Interviewer: How does a small helical binder hold on to a surface where leucines and alanines lie among lysines, arginines and glutamates? That is the problem at this site on a DUF3168 domain-containing protein from Caulobacteraceae.

The target sequence is MADIGTEVQKAVEAELRTNTAVSSLFGGTTRIFTNKALPDSVYPHIIIGEDQIVGDDTECSEEDDVTVNVHVWAREETPEEGVLKAKAIAGAIRRALRKQLMLTGFTVDDWTYEGTRHLGDPDGETAHSIVTFTYLTTAD

The starting binder is MDFDYFEDFFIENFERFKGNEEYQKLLYLFYEFLDLRDEGDSREYREAYQEFKALFEEFLRRYFNR

Co-folded model of the target and the binder:
Amino acid sequence: MADIGTEVQKAVEAELRTNTAVSSLFGGTTRIFTNKALPDSVYPHIIIGEDQIVGDDTECSEEDDVTVNVHVWAREETPEEGVLKAKAIAGAIRRALRKQLMLTGFTVDDWTYEGTRHLGDPDGETAHSIVTFTYLTTAD
Amino acid sequence: MDFDYFEDFFIENFERFKGNEEYQKLLYLFYEFLDLRDEGDSREYREAYQEFKALFEEFLRRYFNR
């Protein structure tokens, strides 16, 4: 049986790679990694983080709430431009993921945008944003 | 006005204007305005939107000859 967390991560990656607003902010080719980027990654890049799965035991229950964090890391010529780049990429991610994702072996019944956090970088050089979504899924 | 329109505008113009202080202010306000939409009093939301819209129209007049 397919792992729902893996299938959500795959679907998120596929959506972000085909989204034109996201790719335009990368100059055409989106850099996306799952769980961790390599050290010394080129900026900007997206990391699709570990999901959290919460089972919901209803009387029909094969439903899971799957929460995914999508990380954006950006640098530009100035810290201010880097922050704005990260915000722009996060916004494009939000719009790309606000929908029913297509999963193998599962159906997304609902989707919730949980929020975006814009984090300060202690060195002032690199911007970090986190976009969080929760998907209500049912096994097919 | 459609929020996706504003966001598309900012994305399409990011490379040209990313160092422009007026553009940076608009983009900061746009994302603050979106945060208020999710948290906010509908009056506060409408006031933030009107401020943003006024500044956006001024930016268009200045840089896009409108």
């Amino acid at each position: 049986m397919a792992d729902i967390g893996t299938e959500v991560q795959k679907a998120v990656e596929a959506e972000l790679r085909t989204n034109t607003a996201v790719s335009s902010l990368f100059g055409g080719t989106t850099r996306i990694f799952t769980n961790k980027a390599l050290p010394d990654s080129v900026y900007p890049h997206i990391i699709i983080g570990e999901d959290q799965i919460v089972g919901d035991d209803t009387e029909c229950s094969e439903e899971d709430d799957v929460t995914v964090n999508v990380h954006v890391w950006a640098r530009e010529e100035t810290p201010e431009e880097g922050v704005l780049k990260a915000k722009a990429i996060a916004g494009a991610i939000r719009r790309a993921l606000r929908k029913q994702l297509m999963l193998t072996g599962f159906t997304v019944d609902d989707w919730t945008y949980e929020g975006t956090r814009h984090l300060g970088d202690p060195d002032g050089e690199t911007a970090h944003s986190i976009v969080t979504f929760t998907y209500l899924t049912t096994a097919d | 006005m459609d929020f996706d329109y504003f966001e598309d505008f900012f994305i399409e113009n990011f490379e040209r204007f990313k160092g422009n202080e007026e553009y940076q202010k608009l983009l900061y306000l746009f994302y603050e305005f979106l945060d208020l939409r999710d948290e906010g009093d509908s009056r506060e939301y409408r006031e933030a939107y009107q401020e943003f819209k006024a500044l956006f129209e001024e930016f268009l007049r200045r840089y896009f000859n409108r």

Designer: It has to cover the nonpolar patches while accommodating the charges around them. The binder's first helix runs past the target's Arg95, Leu25 and Lys85, and its second lies against the target's Leu84 and Lys87. All structures and effects here come from structure prediction, with no binding measured. Every edit is to the binder, and each trial is compared with the best design so far, the parent sequence.

Interviewer: The first trial changes phenylalanine 14 to histidine and tyrosine 31 to arginine. What happens?

Designer: Predicted affinity decreases sharply. In the parent, Phe14 rests on the target's Leu84 and Lys85, while Tyr31 covers Lys87 and Ala88 and hydrogen-bonds to the Lys87 backbone. The variant has no reliable pose, so it is only an inference that the more polar replacements cover these patches poorly.

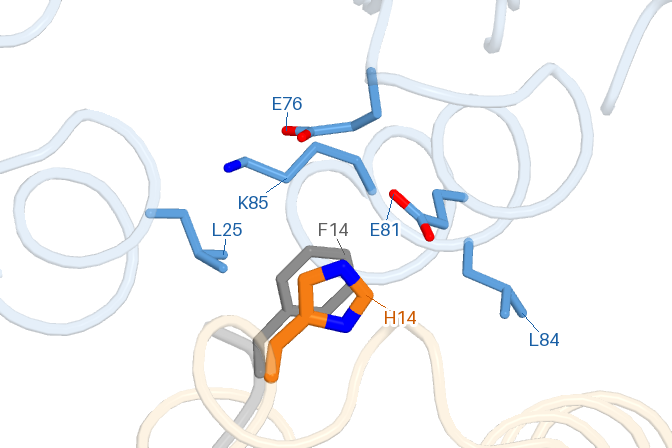
Phenylalanine 14 to histidine, laid onto the parent's pose near target Leu84 and Lys85, with the old side chain gray, the new one orange and target residues blue. Dashes in these pictures mark polar contacts in a single prediction; the discussion ignores those that don't recur across predictions.

Interviewer: What about arginine 37 to glutamate, in a loop, with alanine 48 to lysine in the third helix?

Designer: The pair is predicted to strengthen binding greatly and becomes the parent sequence. Arg37 sits near the target's Arg94 and Arg98, positive against positive. Neither Glu37 nor Lys48 makes a lasting contact, so relief of that repulsion is the likely reason, though the edits are not separated.

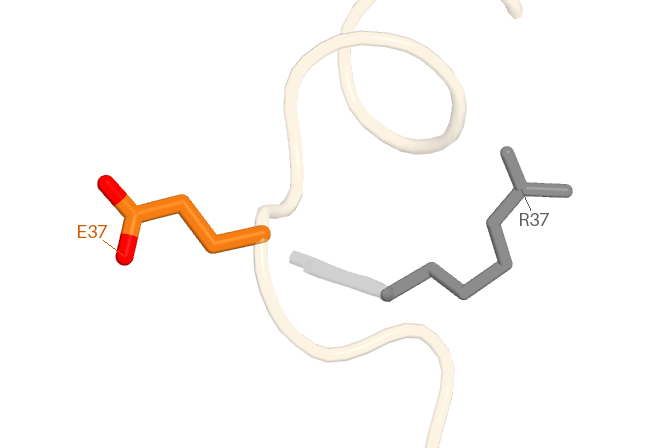
Arginine 37 to glutamate, with the old binder laid onto the new pose and no target residue near enough to draw.

Interviewer: Take aspartate 4 to tyrosine, glutamate 7 to histidine, phenylalanine 14 to tryptophan and glutamine 24 to lysine together.

Designer: They are predicted to destabilize the complex severely, and no dependable pose emerges. Asp4 and Glu7 lose the charges that pair with the target's arginines, and both other edits alter side chains touching its Leu84. Any of them could be responsible.

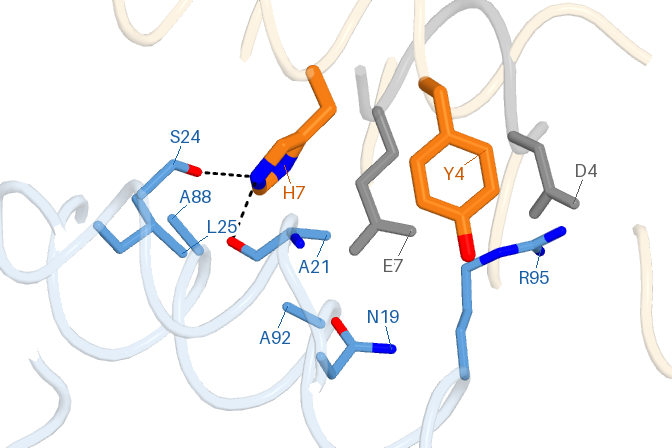
Glutamate 7 to histidine and aspartate 4 to tyrosine, with target Ala88, Ala92 and Arg95.

Interviewer: And glutamate 7 to aspartate with aspartate 35 to leucine?

Designer: Binding is predicted to weaken greatly. Glu7 lies across the target's Gly91 and forms a salt bridge with Arg95, whereas Asp35 only grazes the target's His118. Aspartate has less reach than glutamate, but with the variant's placement uncertain, that explanation is tentative.

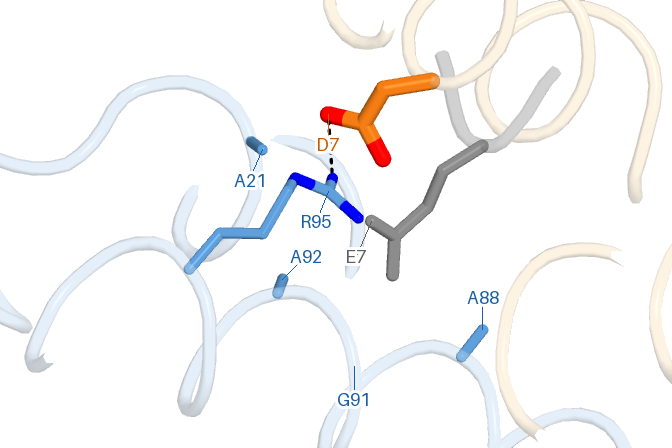
Glutamate 7 to aspartate, near target Gly91 and Arg95.

Interviewer: How does glutamate 7 to histidine fare alongside tyrosine 28 to phenylalanine?

Designer: There is a large decrease in predicted affinity. His7 touches the target's Gly91 and Ala92 and hydrogen-bonds to Arg95 and the Ala88 backbone, but the salt bridge is gone. Phe28 keeps the tyrosine's contacts with the target's Val83, Leu84 and Lys87, while the binder's Tyr31 leaves Ala88. I suspect the new hydrogen bonds cannot replace the charge pair.

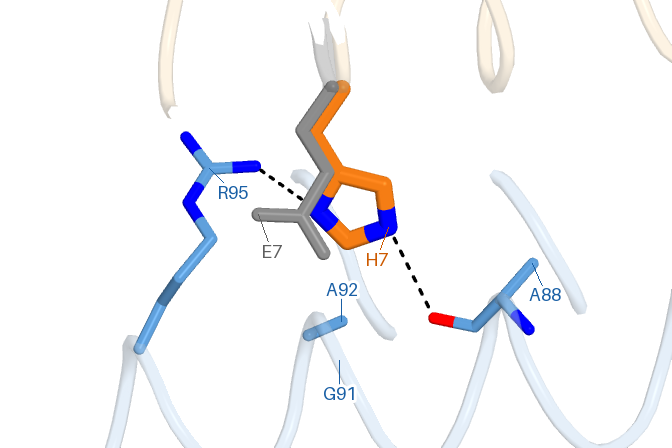
Glutamate 7 to histidine, among target Ala88, Gly91, Ala92 and Arg95.

Interviewer: What comes of lysine 18 to arginine and aspartate 35 to asparagine?

Designer: These are predicted to destabilize the complex strongly. Lys18, in a loop, pairs with the target's Glu76 and leans on Glu81. Arginine keeps that charge in a different shape, and asparagine removes a charge near the target's His118. No trustworthy pose shows which matters.

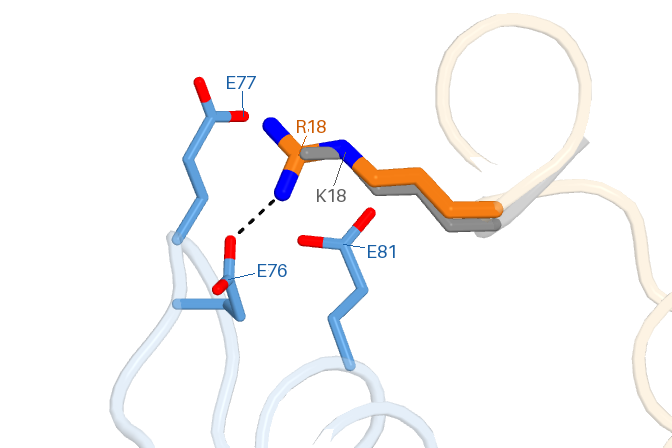
Lysine 18 to arginine, beside target Glu76 and Glu81.

Interviewer: In the second helix, what of leucine 27 to methionine and phenylalanine 33 to isoleucine?

Designer: Predicted affinity increases, and both edits are carried forward. Met27 touches the target's Leu84 as leucine does, and position 33 stays off the interface. Elsewhere, the binder's Phe14 reaches target Glu76, and its Asp38 pairs with target Arg94. Flexible methionine may let the helix settle differently, but the contacts at the edited positions do not explain the gain.

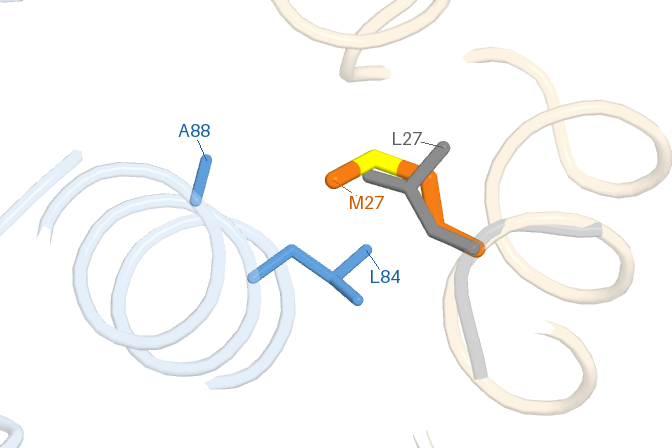
Leucine 27 to methionine, near target Leu84 and Ala88.

Interviewer: Suppose glutamate 15 goes to lysine and methionine 27 to tryptophan.

Designer: That is predicted to weaken binding drastically, with no credible pose. Glu15 sits near the target's Glu76 but also pairs with its Lys85, so reversing the charge could trade one repulsion for another and lose a salt bridge. Tryptophan may also be too bulky against the target's Leu84.

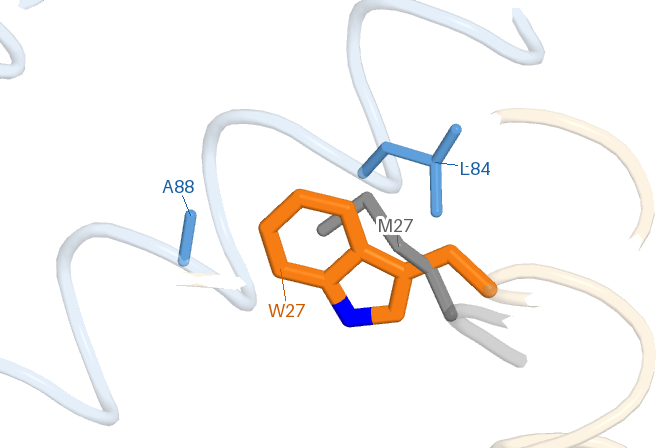
Methionine 27 to tryptophan, near target Leu84 and Ala88.

Interviewer: Now phenylalanine 3 to leucine, glutamate 12 to glutamine, tyrosine 28 to phenylalanine and glycine 40 to proline.

Designer: The set is predicted to stabilize the complex and becomes the parent sequence. Only Phe28 touches the target, adding Glu80 to its contacts with Val83, Leu84 and Lys87. The binder's Glu37 takes over from Asp38 in pairing with target Arg94, and Phe14 leaves Glu76. Proline might stiffen its loop. No edit earns the credit alone, especially as Phe28 also appears in a variant predicted to bind much more weakly.

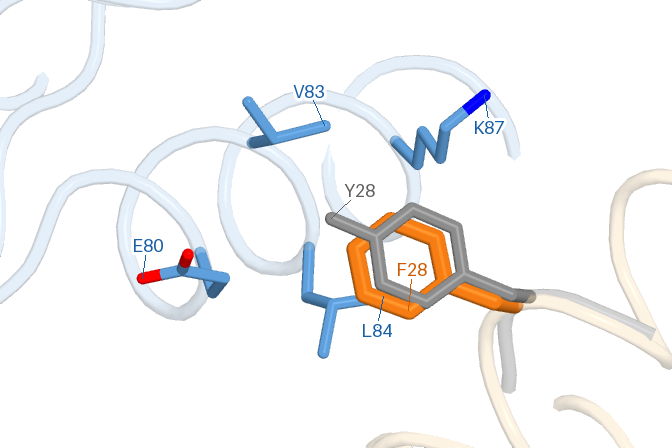
Tyrosine 28 to phenylalanine, against target Glu80, Val83, Leu84 and Lys87.

Interviewer: What follows from isoleucine 11 to methionine and lysine 18 to methionine?

Designer: Predicted affinity decreases steeply. Ile11 rests on the target's Leu25, whereas Met11 shifts to Gly91 and Ala92. Uncharged Met18 cannot pair with the target's Glu76 and only brushes it. The binder's Glu15 also loses its bridge to Lys85, so the first helix seems less well anchored.

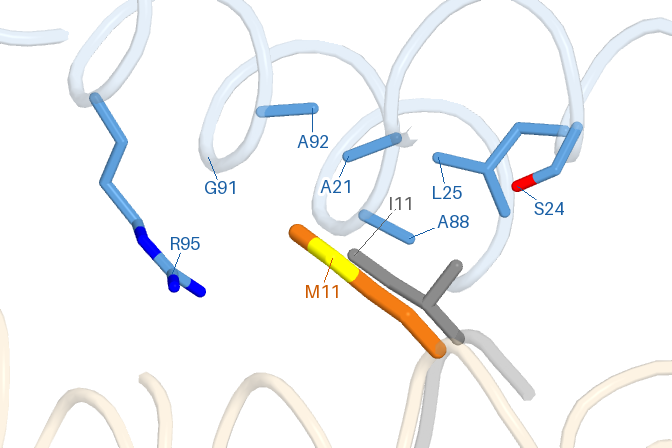
Isoleucine 11 to methionine, with target Leu25, Gly91 and Ala92.

Interviewer: Consider aspartate 4 to alanine, glutamate 7 to arginine, lysine 18 to arginine and phenylalanine 28 to tyrosine.

Designer: A major destabilization of the complex is predicted, and the binder's position is unresolved. Ala4 cannot keep the salt bridge to the target's Arg98, and Arg7 would put a positive charge by its Arg95. Those are plausible causes, though the changes near target Glu76 and Val83 may contribute.

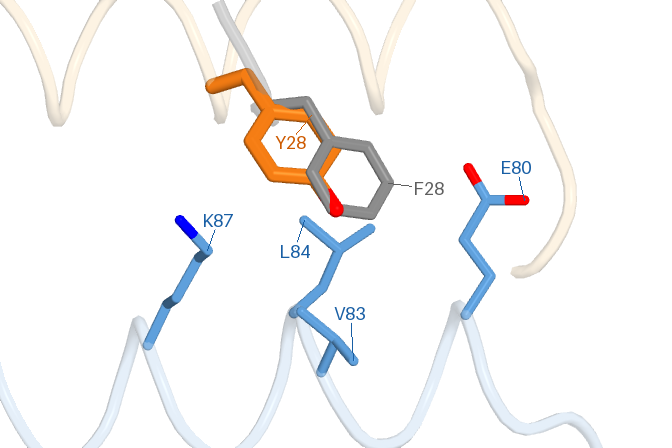
Phenylalanine 28 to tyrosine, near target Glu80, Val83, Leu84 and Lys87.

Interviewer: And aspartate 2 to serine with glutamate 7 to aspartate?

Designer: Predicted binding is much weaker. Position 2 has no stable contact either way, and Asp7 still touches the target's Gly91 and pairs with Arg95. The binder's Phe28 loses target Glu80, but that hardly explains so large an effect. Aspartate's lower preference for helices could play a part.

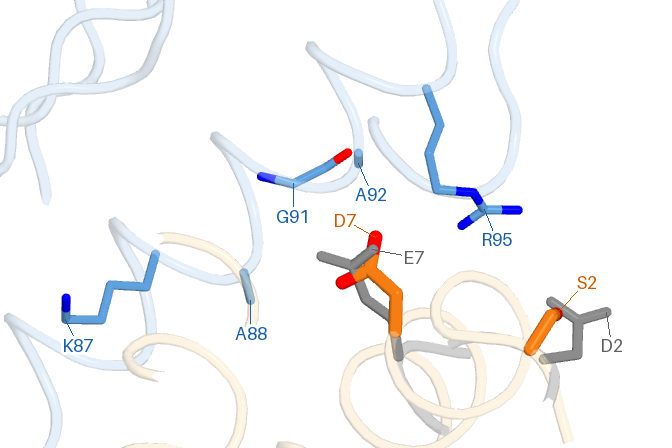
Glutamate 7 to aspartate and aspartate 2 to serine, with target Gly91 and Arg95.

Interviewer: What about methionine 27 to leucine and phenylalanine 28 to leucine?

Designer: They are predicted to destabilize the complex substantially. Leu27 still meets the target's Leu84, but Leu28 keeps only Leu84, giving up Glu80, Val83 and Lys87. The ring's breadth probably matters, although position 27 changes too. A new bridge from the binder's Asp4 to target Arg95 does not compensate.

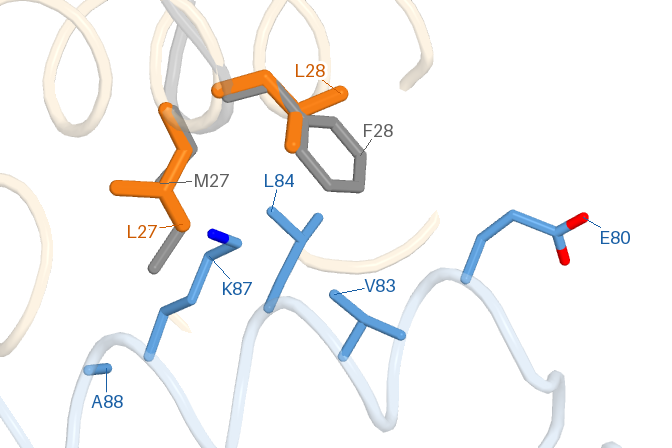
Phenylalanine 28 to leucine and methionine 27 to leucine, around target Val83, Leu84 and Lys87.

Interviewer: How do tyrosine 31 to tryptophan and glutamate 37 to tyrosine do?

Designer: Predicted affinity decreases by a wide margin. Trp31 keeps the target's Lys87 but exchanges Ala88 for His118. Tyr37 loses the bridge to target Arg94, and the binder's Glu7 loses its own to Arg95. Asp4 picks up Arg94, apparently too little to offset those losses.

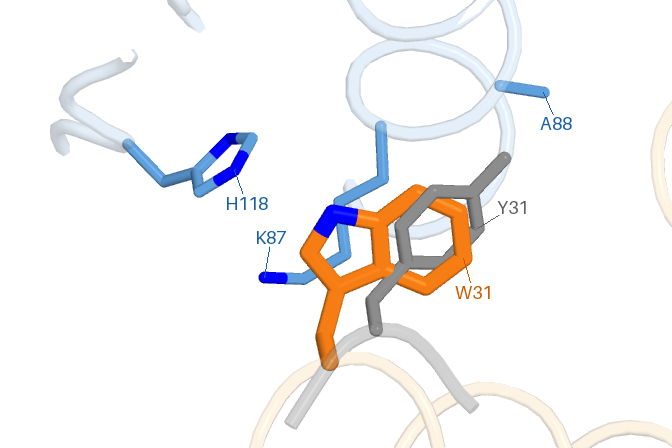
Tyrosine 31 to tryptophan, with target Lys87, Ala88 and His118.

Interviewer: Then aspartate 8 to glycine and glutamine 24 to methionine?

Designer: These are predicted to weaken binding. Met24 extends beyond the target's Leu84 to Glu80 and Glu81, but Gly8 gives up a salt bridge to Arg95, and the binder's Asp4 switches from Arg98 to Arg95. Glycine also tends to loosen helices, so the costs may outweigh the extra packing.

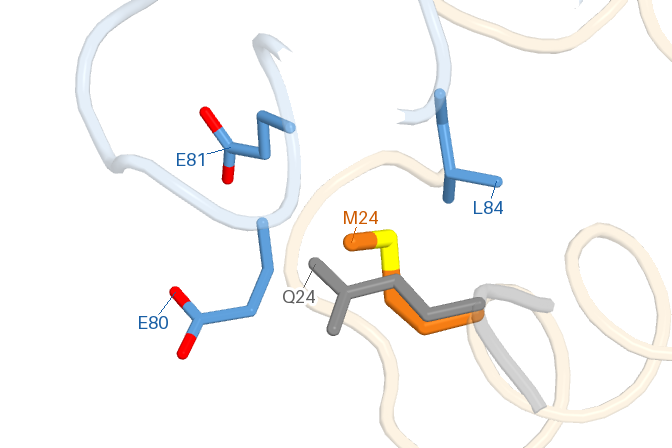
Glutamine 24 to methionine, by target Glu80, Glu81 and Leu84.

Interviewer: What does glutamate 7 to aspartate do when paired with glutamate 37 to methionine?

Designer: The complex is predicted to be far less stable. Asp7 leaves the target's Gly91 and moves its salt bridge from Arg95 to Arg94, which Met37 no longer engages. Every variant with Asp7 has much lower predicted affinity, which suggests that glutamate suits this position, though Asp7 never comes alone.

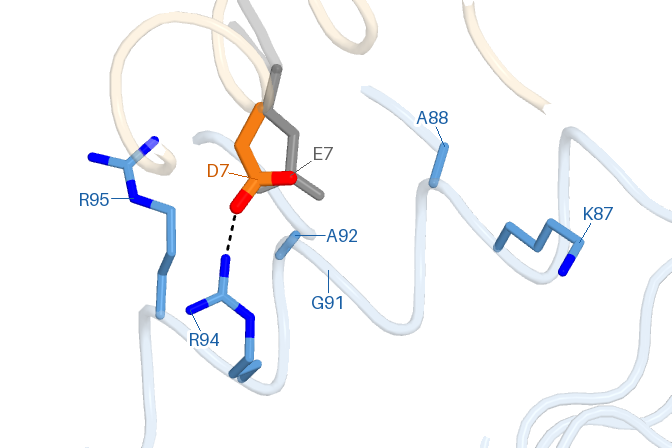
Glutamate 7 to aspartate, near target Gly91, Arg94 and Arg95.

Interviewer: And phenylalanine 14 to aspartate with glutamate 37 to tryptophan?

Designer: Predicted affinity decreases. Asp14 pairs with the target's Lys85 but no longer covers Leu84, and the binder's Glu15 and Lys18 lose their salt bridges. Trp37 gives up target Arg94 for Tyr113 and Gly115. The new contacts seem not to repay the lost packing and charge pairs.

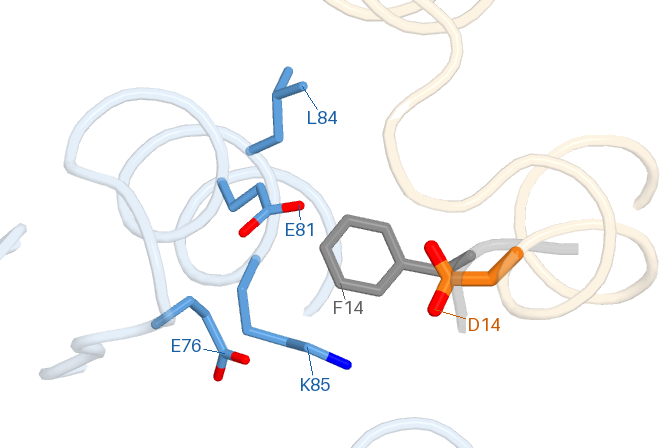
Phenylalanine 14 to aspartate, near target Glu76, Leu84 and Lys85.

Interviewer: What about phenylalanine 14 to tyrosine and leucine 34 to isoleucine?

Designer: Predicted affinity is essentially unchanged, so the parent sequence stays. Tyr14 preserves the ring's contacts with the target's Leu84 and Lys85 and adds a hydrogen bond to the Glu81 backbone. Ile34 sits more firmly against target Arg94, but the binder's Glu37 loses its bridge there. Gains and losses may cancel.

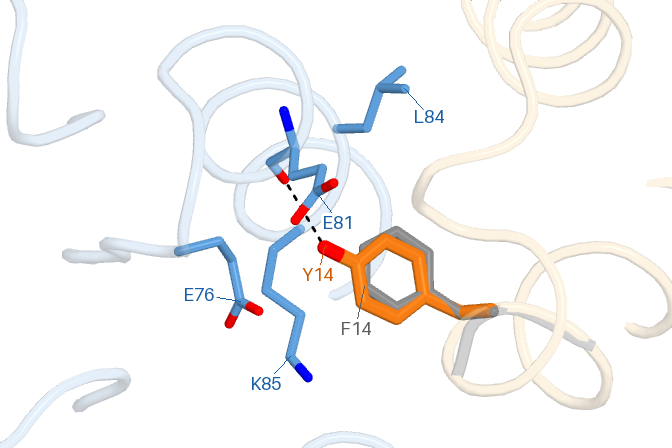
Phenylalanine 14 to tyrosine, with target Glu81, Leu84 and Lys85.

Interviewer: And aspartate 4 to tryptophan with tyrosine 31 to valine?

Designer: The pair is predicted to weaken binding greatly. Trp4 still lies against the target's Arg95 but cannot form the salt bridge to Arg98. The smaller Val31 touches target Lys87 and no longer reaches Ala88. Either loss could account for the result.

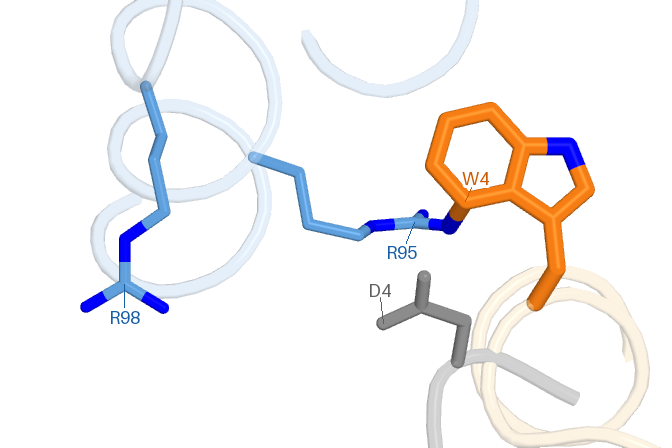
Aspartate 4 to tryptophan, beside target Arg95 and Arg98.

Interviewer: Which design comes out best overall?

Designer: The parent sequence with Leu3, Gln12, Met27, Phe28, Ile33, Glu37, Pro40 and Lys48. Its interface is modelled with confidence, and its predicted affinity is far above that of the start.

Its sequence is MDLDYFEDFFIQNFERFKGNEEYQKLMFLFYEILDLEDEPDSREYREKYQEFKALFEEFLRRYFNR

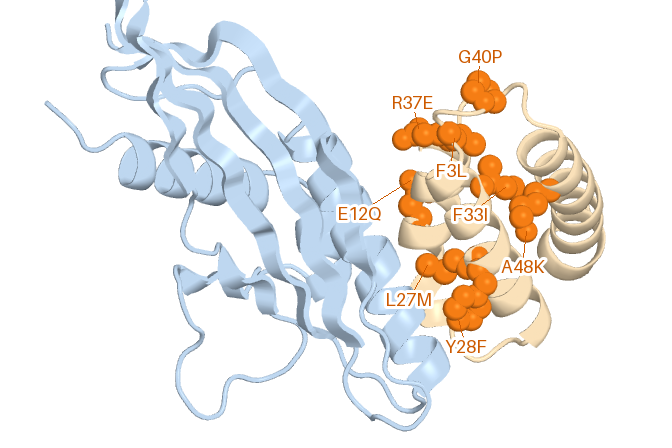
The whole final complex, with the target pale blue, the binder pale orange and side chains that differ from the start as orange spheres.

Interviewer: So what does this target want from a binder?

Designer: The predictions favor acidic side chains facing the target's Arg94, Arg95 and Arg98, supplied by the binder's Asp4, Glu7, Asp8 and Glu37. At the other end, they favor Glu15 opposite the target's Lys85 and Lys18 opposite its Glu76.

Between these charges, they favor nonpolar cover. The binder's Ile11 meets target Leu25, while phenylalanine or tyrosine at 14, Gln24, Met27 and Phe28 surround target Leu84. The binder's Tyr31 spans target Lys87 and Ala88.

Since the edits come in groups, the warnings for individual positions are inferences. The predictions argue against positive charge facing the arginines, shortening Glu7, replacing Lys18, giving up the rings at 14, 28 or 31, and trading established salt bridges for bulk.